Biochemist: How does an antibody grip a surface where long, flexible, positively charged side chains lie beside a patch of exposed strands? The target is the plasmid maintenance system killer protein from Bradyrhizobium, and the binder is an Fv, numbered sequentially along each chain.

Target: MNTFADERTEDVFHGRHRTDVPESVARRAARQIDILLAAARLEDCRIAGRGRIAKRRNTAPPTFCCNTEGQWWITFQWQLEKAVNIALEDTG

Starting design: VH: EVQLVESGGGLVQPGGSLRLSCAASEFTIGKYDMSWVRQAPGKGLEWVSVILTSEEIYYADSVKGRFTISRDNSKNTLYLQMNSLRAEDTGVYYCARETFNAFNYWGQGTLVTVSS VL: DIQMTQSPSSLSASVGDRVTITCQASQDDDDYLNWYQQKPGKAPKLLIFDVDFLQTGVPSRFSASGSGTDFTFTISSLQPEDIATYYCHQSTDDGSTFGQGTRLEIK

Co-folded model of the target and the binder:
């Protein structure tokens, strides 16, 4: 299983510059991903989402999401006691 | 800019059928959960149906068995086939795009009138 | 299914007033709670999503809060252009539910 769904998300986590991601979004997303990767249980992921994460309807495996800033969201799955397939998405 | 344009509304007799279309532009319709939401004259919003990115489909109880939601990704268009229409189905029908369980884009609506 | 009870069903307020609308869900669900504005003859417009996040372009006088089953929508200083009907909305695994709406008028 992949930790990151794509290169953009991996770059953001590692602090690499992206012209397609606003700087404030990148900094907030990196902190949120750090929290997701450090989580021991799914409920600990709520810290990344300001005390809340949402479940996308009828996904298999279950997909969760939290807001980063405005139209930017982070999605992830919880498998084998860790966050996997983490993606930063621009929904606008 | 993201746009949704509904068409196919009109006057129809009870028991009749009507097919609504919603043409999407500036996004790929199959990448988002898509819903129909209706509003009877002078009344509130009522969710009708959703087709998820997984292709799973759900309906409000009031329309189950009579309405069918579908989409054609090659035409980037959402459909609502409405059969066995009743007077209470009268209203404006909106096409809406969901992003993480919120309807962030709406069409202008198309009016369906079911009347003798 | 979840039912959404919105209060009040209508209200009148003066320009500059603080306006508060409440929404109560019949069940505590982990799904999103959203708020929409609908002006006469227009499609609804998303104002607030995921309980308290402002949609892009929405003025800062709009805010919301809540948790569990109880949610609140606030306009801090009512403006003439805020005449509209406001709806709360929650998605679930198998559908969506709207509150019955709150019609807001300027007196």
């Amino acid at each position: 299983m992949n930790t990151f769904a794509d290169e953009r998300t991996e770059d953001v986590f590692h602090g690499r510059h992206r012209t397609d991601v606003p700087e404030s979004v990148a900094r907030r997303a990196a902190r949120q991903i750090d929290i997701l990767l450090a989580a021991a249980r799914l409920e600990d992921c709520r810290i990344a989402g300001r005390g809340r994460i949402a479940k996308r309807r009828n996904t298999a495996p279950p997909t969760f999401c939290c807001n980063t800033e405005g139209q930017w969201w982070i999605t992830f799955q919880w498998q084998l006691e860790k966050a996997v397939n983490i993606a930063l998405e621009d929904t606008g | 800019e993201v746009q949704l344009v509904e068409s196919g509304g009109g006057l129809v007799q009870p028991g009749g059928s009507l097919r609504l279309s919603c043409a999407a532009s500036e996004f790929t319709i199959g990448k988002y959960d898509m819903s129909w939401v209706r509003q009877a004259p002078g009344k509130g919003l009522e969710w009708v149906s959703v087709i998820l990115t997984s292709e799973e489909i759900y309906y409000a109880d009031s329309v189950k068995g009579r309405f069918t939601i579908s989409r054609d990704n090659s035409k980037n268009t959402l459909y609502l086939q409405m059969n066995s229409l009743r007077a209470e189905d009268t209203g404006v029908y909106y096409c809406a795009r969901e992003t993480f369980n919120a309807f962030n884009y709406w069409g202008q609506g198309t009016l369906v009138t079911v009347s003798s | 299914d979840i039912q959404m009870t919105q209060s009040p069903s209508s209200l009148s307020a003066s320009v500059g007033d603080r306006v508060t609308i409440t929404c109560q869900a019949s069940q505590d669900d982990d799904d999103y709670l959203n708020w929409y504005q609908q002006k006469p003859g227009k499609a609804p417009k998303l104002l607030i999503f995921d309980v308290d996040f402002l949609q892009t372009g929405v003025p800062s006088r709009f805010s919301a809060s809540g948790s569990g089953t109880d949610f609140t929508f606030t306009i801090s200083s009512l403006q003439p252009e805020d005449i509209a009907t406001y709806y709360c909305h929650q998605s679930t695994d198998d559908g969506s539910t709207f509150g019955q709406g709150t019609r807001l008028e300027i007196k």

Structural biologist: Burying charges is costly unless they find partners, and the starting design has no reliable pose. All structures and outcomes here come from computation, not experiment.

Biochemist: Is binding impaired by light Thr92 to Ser, in CDR-L3?

Structural biologist: Yes, it's predicted to be. Serine keeps the hydroxyl and drops a methyl, but neither version docks convincingly, so contacts can't explain why.

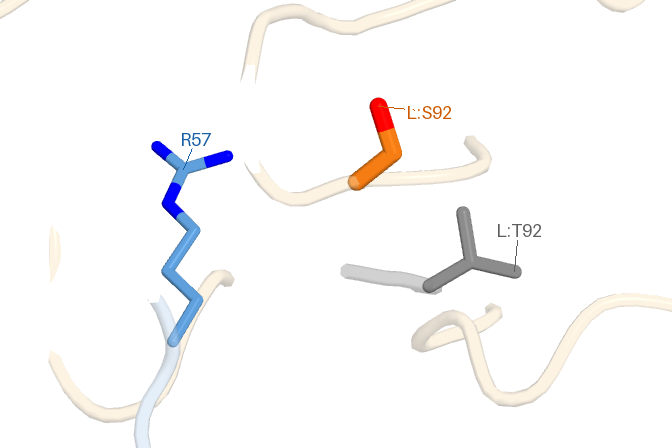
Light Thr92 to Ser with target Arg57; close-ups show old side chains gray, new ones orange and target residues blue. Only one of the repeated predictions is pictured each time, with dashes for its possible hydrogen bonds; the discussion ignores those that don't recur across predictions.

Biochemist: Does binding improve with heavy Phe100 to Ser and Tyr105 to Arg, plus light Asp50 to Phe and Phe53 to Asp?

Structural biologist: No, predicted binding declines. CDR-H3 loses two rings and CDR-L2 swaps an acid and a ring, with the pose still unresolved.

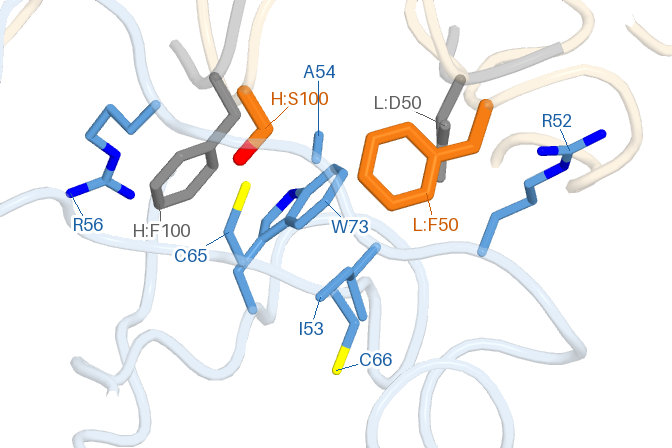
Heavy Phe100 to Ser and light Asp50 to Phe, with target Arg52, Arg56 and Trp73.

Biochemist: Does binding survive heavy Arg97 to Asn, Glu98 to Gln and Phe100 to Lys, with light Leu33 to Gln?

Structural biologist: No, it weakens in the prediction. CDR-H3 and CDR-L1 each trade a hydrophobic side chain for a polar one, but without a trustworthy pose I can't assign blame.

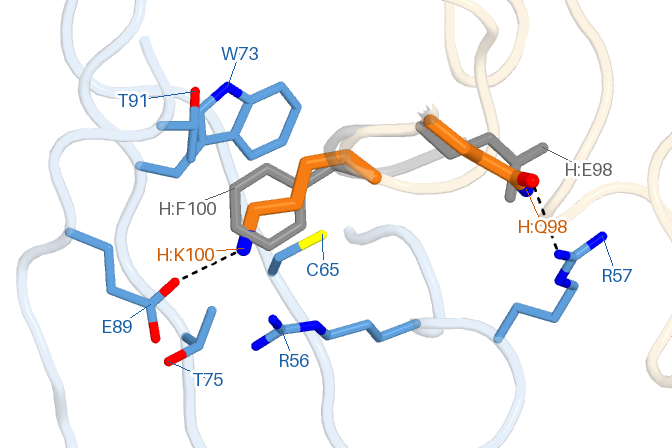
Heavy Phe100 to Lys and Glu98 to Gln, with target Arg56, Arg57 and Trp73.

Biochemist: Imagine only heavy Glu98 to Asp. How would affinity compare?

Structural biologist: Predicted affinity is higher, making this the running best. A credible pose appears, with this CDR-H3 acid forming a salt bridge to target Arg57. The charge is unchanged, so the shorter side chain may simply fit better in this background.

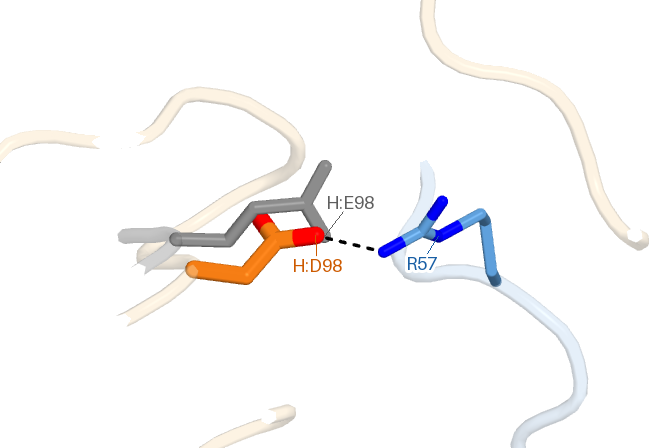
Heavy Glu98 to Asp with target Arg57.

Biochemist: Does light Val51 to Ala favour or disfavour binding?

Structural biologist: Computationally, neither, so the running best stands. The CDR-L2 valine rests against target Arg52, whereas alanine only grazes it. That contact seems to contribute little.

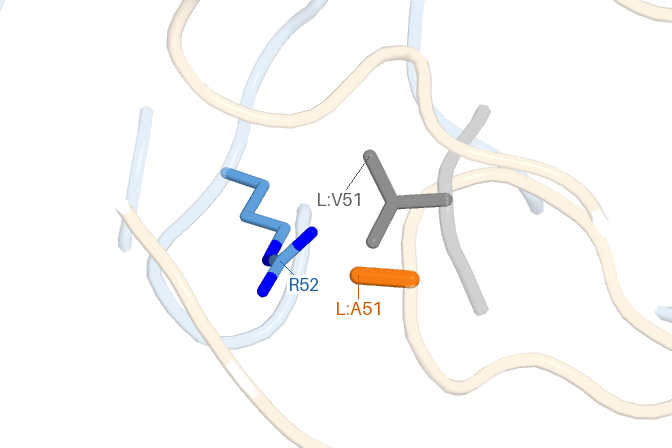
Light Val51 to Ala with target Arg52.

Biochemist: Is binding impaired by heavy Asp33 to Arg, Asn101 to Met and Tyr105 to Lys, with light Ser91 to Ala?

Structural biologist: Yes, severely, the prediction says, and the pose dissolves. Heavy Asp33 in CDR-H1, heavy Asn101 and light Ser91 all give target Arg57 polar partners. Asn101 also bonds to the target's Lys55 backbone, and Tyr105 touches its Gly92. Removing those partners while adding positive charge plausibly hurts, though no substitution is isolated.

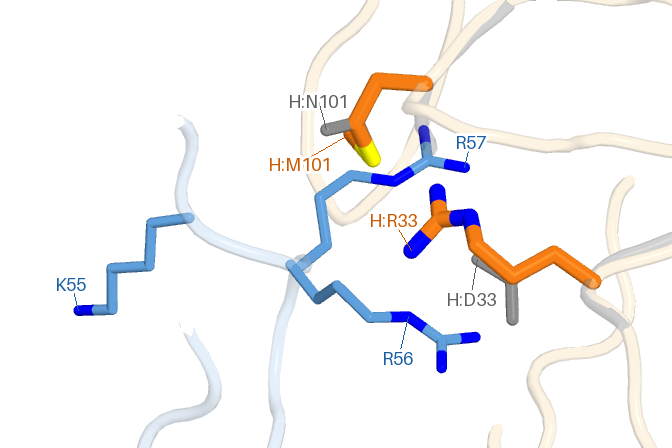
Heavy Asn101 to Met and Asp33 to Arg, laid onto the earlier pose, with target Lys55, Arg56 and Arg57.

Biochemist: Against the running best, does heavy Ala102 to Tyr with light Asp31 to Tyr bind better?

Structural biologist: No, modelled binding declines, and the docking becomes uncertain. Neither original residue, in CDR-H3 or CDR-L1, touches the target consistently, so contacts don't explain it.

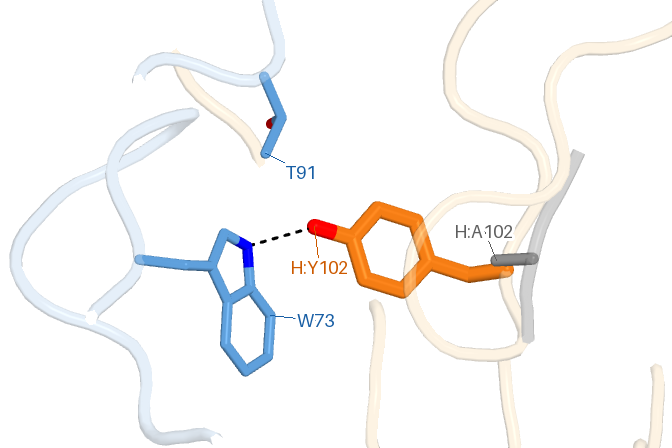
Heavy Ala102 to Tyr with target Trp73 and Thr91.

Biochemist: Does binding survive heavy Leu52 to Phe with heavy Ala102 to Tyr?

Structural biologist: Yes, and it's predicted to improve, so both carry forward. In CDR-H2, leucine touches target Asn58, while phenylalanine also reaches Arg57. Tyr102 lies against target Trp73 and hydrogen-bonds to it. Broader aromatic contact may outweigh losses that include heavy Asp33's bridge to Arg57. The same tyrosine appears in the previous mutant, so its company evidently matters.

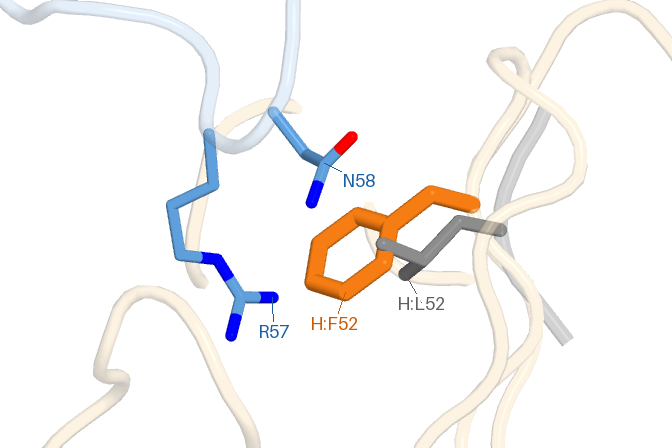
Heavy Leu52 to Phe with target Arg57 and Asn58.

Biochemist: Imagine heavy Asp98 to Glu, with light Asp29 to Ile, Leu33 to Ala and Gly95 to Thr. How would affinity compare?

Structural biologist: Roughly unchanged in the prediction, and none is adopted. Glutamate now bridges to target Arg57 just as aspartate does. Light 95 bonds to Arg57 through its backbone either way, and light 29 and 33 make no lasting contact.

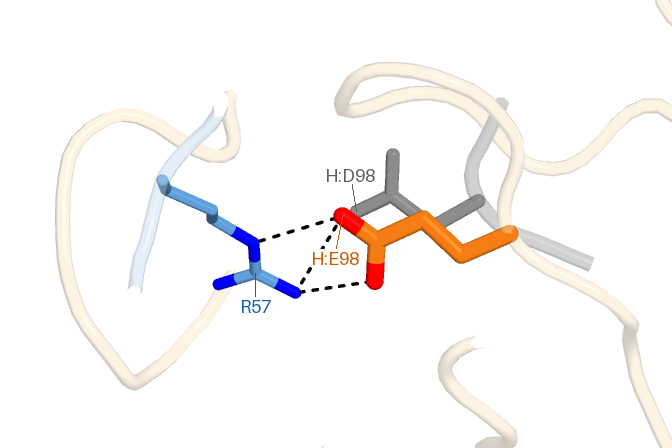
Heavy Asp98 to Glu with target Arg57.

Biochemist: What about heavy Phe100 to Leu with Asn101 to Pro?

Structural biologist: The pair disfavours predicted binding. Phenylalanine spans target Arg56, Cys65, Trp73, Thr75 and Thr91, but leucine misses both threonines. Proline, unable to donate hydrogen bonds, loses asparagine's links to target Arg57 and the Lys55 backbone. Either loss could be responsible.

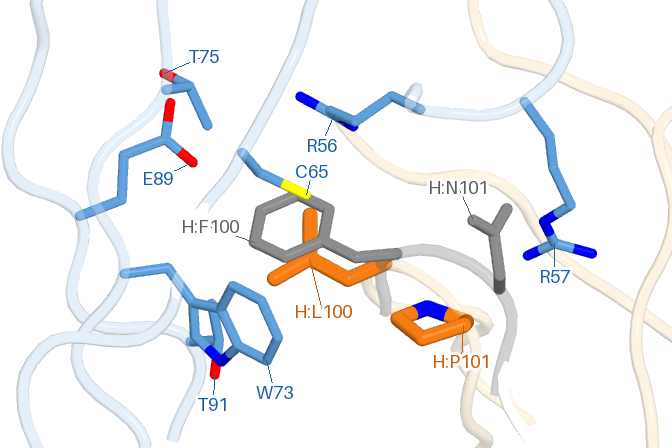
Heavy Phe100 to Leu and Asn101 to Pro, with target Arg56, Arg57, Trp73, Thr75 and Thr91.

Biochemist: Is binding impaired by heavy Glu56 to Asn with Asp98 to Glu?

Structural biologist: Not at all; it's predicted to be enhanced, and this becomes the running best. In CDR-H2, Glu56 merely touches target Asn58, while Asn56 adds a hydrogen bond, as two amides readily can. Position 98 keeps its Arg57 bridge, though heavy Tyr102 loses its hydrogen bond to target Trp73. The new amide is a plausible cause, but is never tried alone.

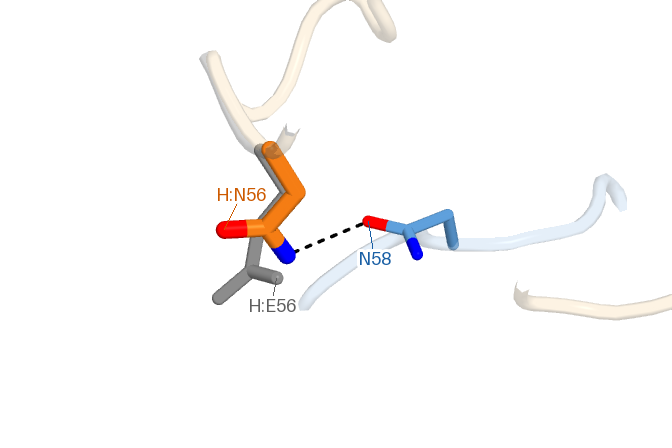
Heavy Glu56 to Asn with target Asn58.

Biochemist: Does binding improve with heavy Tyr58 to Phe and Glu98 to Trp?

Structural biologist: No, computed binding is on a par, so neither is kept. Either ring at heavy 58 just brushes target Asn58. Tryptophan replaces the Arg57 salt bridge with packing, while light Asp29 picks up a bridge to that arginine, perhaps compensating.

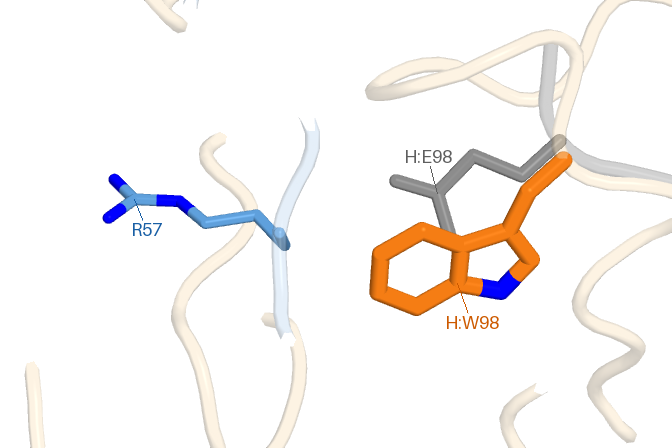
Heavy Glu98 to Trp with target Arg57.

Biochemist: Does binding survive heavy Asp33 to Glu, Arg97 to Leu and Phe100 to Leu, with light Asp93 to Ser?

Structural biologist: No, predicted binding weakens sharply, leaving no dependable pose. Asp33 has only glancing contacts, but Arg97 bonds to the target's Thr91 backbone, Phe100 covers its strands, and light Asp93 bonds to its Asn58. Disturbing several anchors together is probably too much.

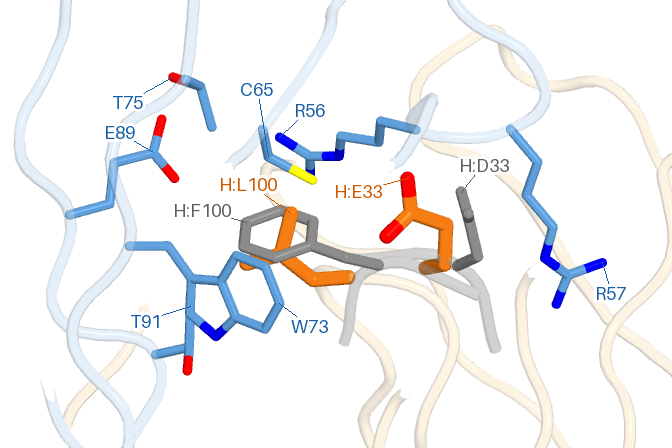
Heavy Phe100 to Leu and Asp33 to Glu, with target Arg56, Arg57, Trp73 and Thr91.

Biochemist: Imagine heavy Ser54 to Ala with light Phe53 to Pro. How would affinity compare?

Structural biologist: Lower, by prediction. Alanine lacks the hydroxyl that bonds to target Asn58, and proline gives up phenylalanine's contacts with target Arg50, Gly51 and Arg52. Proline might also strain CDR-L2.

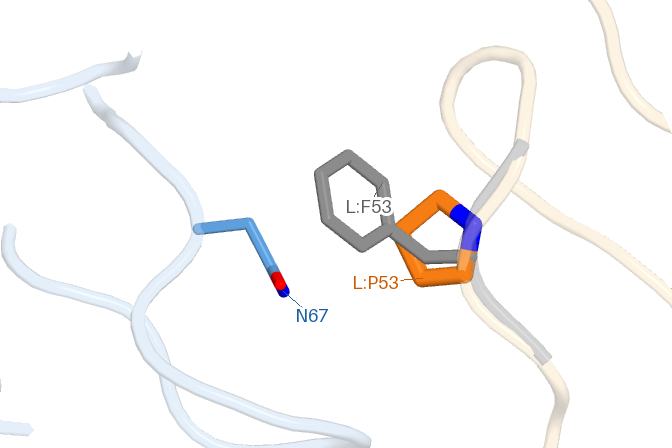
Light Phe53 to Pro, with the old binder laid onto the new pose and target Asn67 drawn.

Biochemist: What do heavy Ile29 to Phe and Thr53 to Glu do, together with light Phe53 to Leu and Gly95 to Thr?

Structural biologist: They favour predicted binding, and all carry forward. Heavy Thr53 scarcely reaches target Arg56, whereas glutamate lies along it and forms a salt bridge. Heavy Asp33 now bridges to Arg56 too, and heavy Lys31 to target Glu89. Heavy 29 stays out of contact, and light 95 keeps its backbone bond. Charge pairing may explain the gain, though nothing isolates it. Leucine also abandons light Phe53's contacts, suggesting they're dispensable.

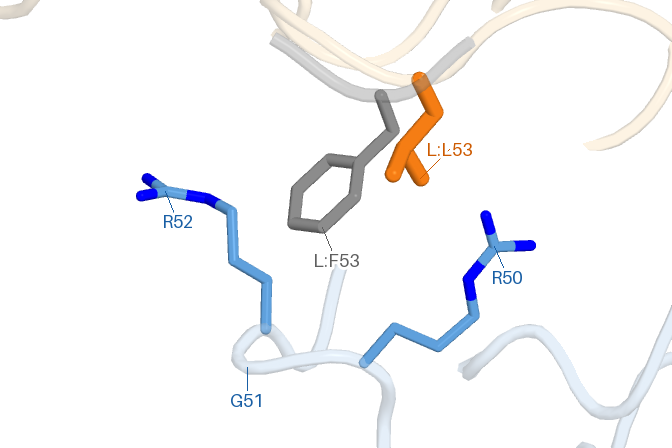
Light Phe53 to Leu with target Arg50, Gly51 and Arg52.

Biochemist: Is binding impaired by light Tyr32 to Leu with Asp93 to Tyr?

Structural biologist: No, it's preserved in the prediction, and the running best stands. Leucine trades a bond to the target's Lys55 backbone for packing against Ala54. Tyr93 loses the salt bridge to Lys55 but nestles against target Asn58, bonding backbone to backbone. The exchanges may balance.

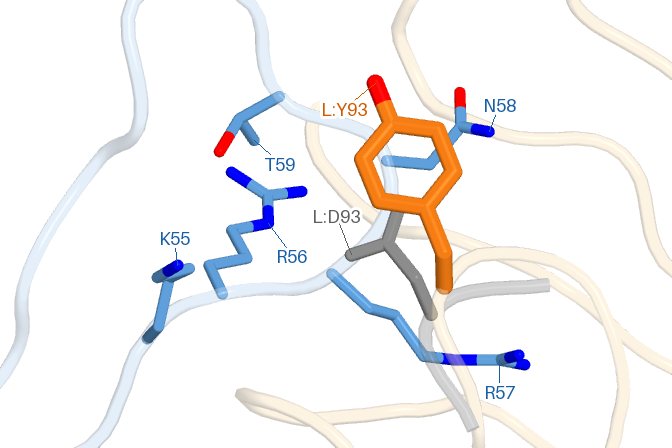
Light Asp93 to Tyr with target Lys55, Arg57 and Asn58.

Biochemist: Which design is best overall?

Structural biologist: The one combining heavy Phe29, Phe52, Glu53, Asn56 and Tyr102 with light Leu53 and Thr95, with heavy 98 back to glutamate. Its predicted binding far exceeds the start's, with moderate confidence in the interface.

Final design: VH: EVQLVESGGGLVQPGGSLRLSCAASEFTFGKYDMSWVRQAPGKGLEWVSVIFESENIYYADSVKGRFTISRDNSKNTLYLQMNSLRAEDTGVYYCARETFNYFNYWGQGTLVTVSS VL: DIQMTQSPSSLSASVGDRVTITCQASQDDDDYLNWYQQKPGKAPKLLIFDVDLLQTGVPSRFSASGSGTDFTFTISSLQPEDIATYYCHQSTDDTSTFGQGTRLEIK

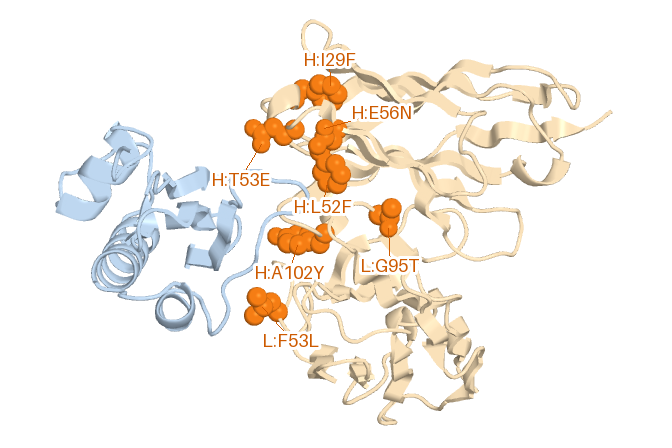
The whole final complex, target pale blue and binder pale orange, with side chains differing from the start as orange spheres.

Biochemist: So what does this target want?

Structural biologist: The predictions favour surrounding its basic loop with acids and hydrogen-bonding groups. Heavy Asp33 and Glu53 pair with target Arg56. Target Arg57 takes an acid at heavy 98, though tryptophan can be tolerated, plus heavy Asn101 and the CDR-L3 backbone. Target Asn58 suits small polar residues at heavy 54 and 56, beside a ring at heavy 52. Aromatics at heavy 100 and 102 cover the strands around target Trp73, while light 51 and 53 seem less important.

Avoid adding positive charge near the arginines, removing their polar partners wholesale, or replacing heavy Phe100 or Asn101. Those warnings come from combined substitutions, so each remains an inference.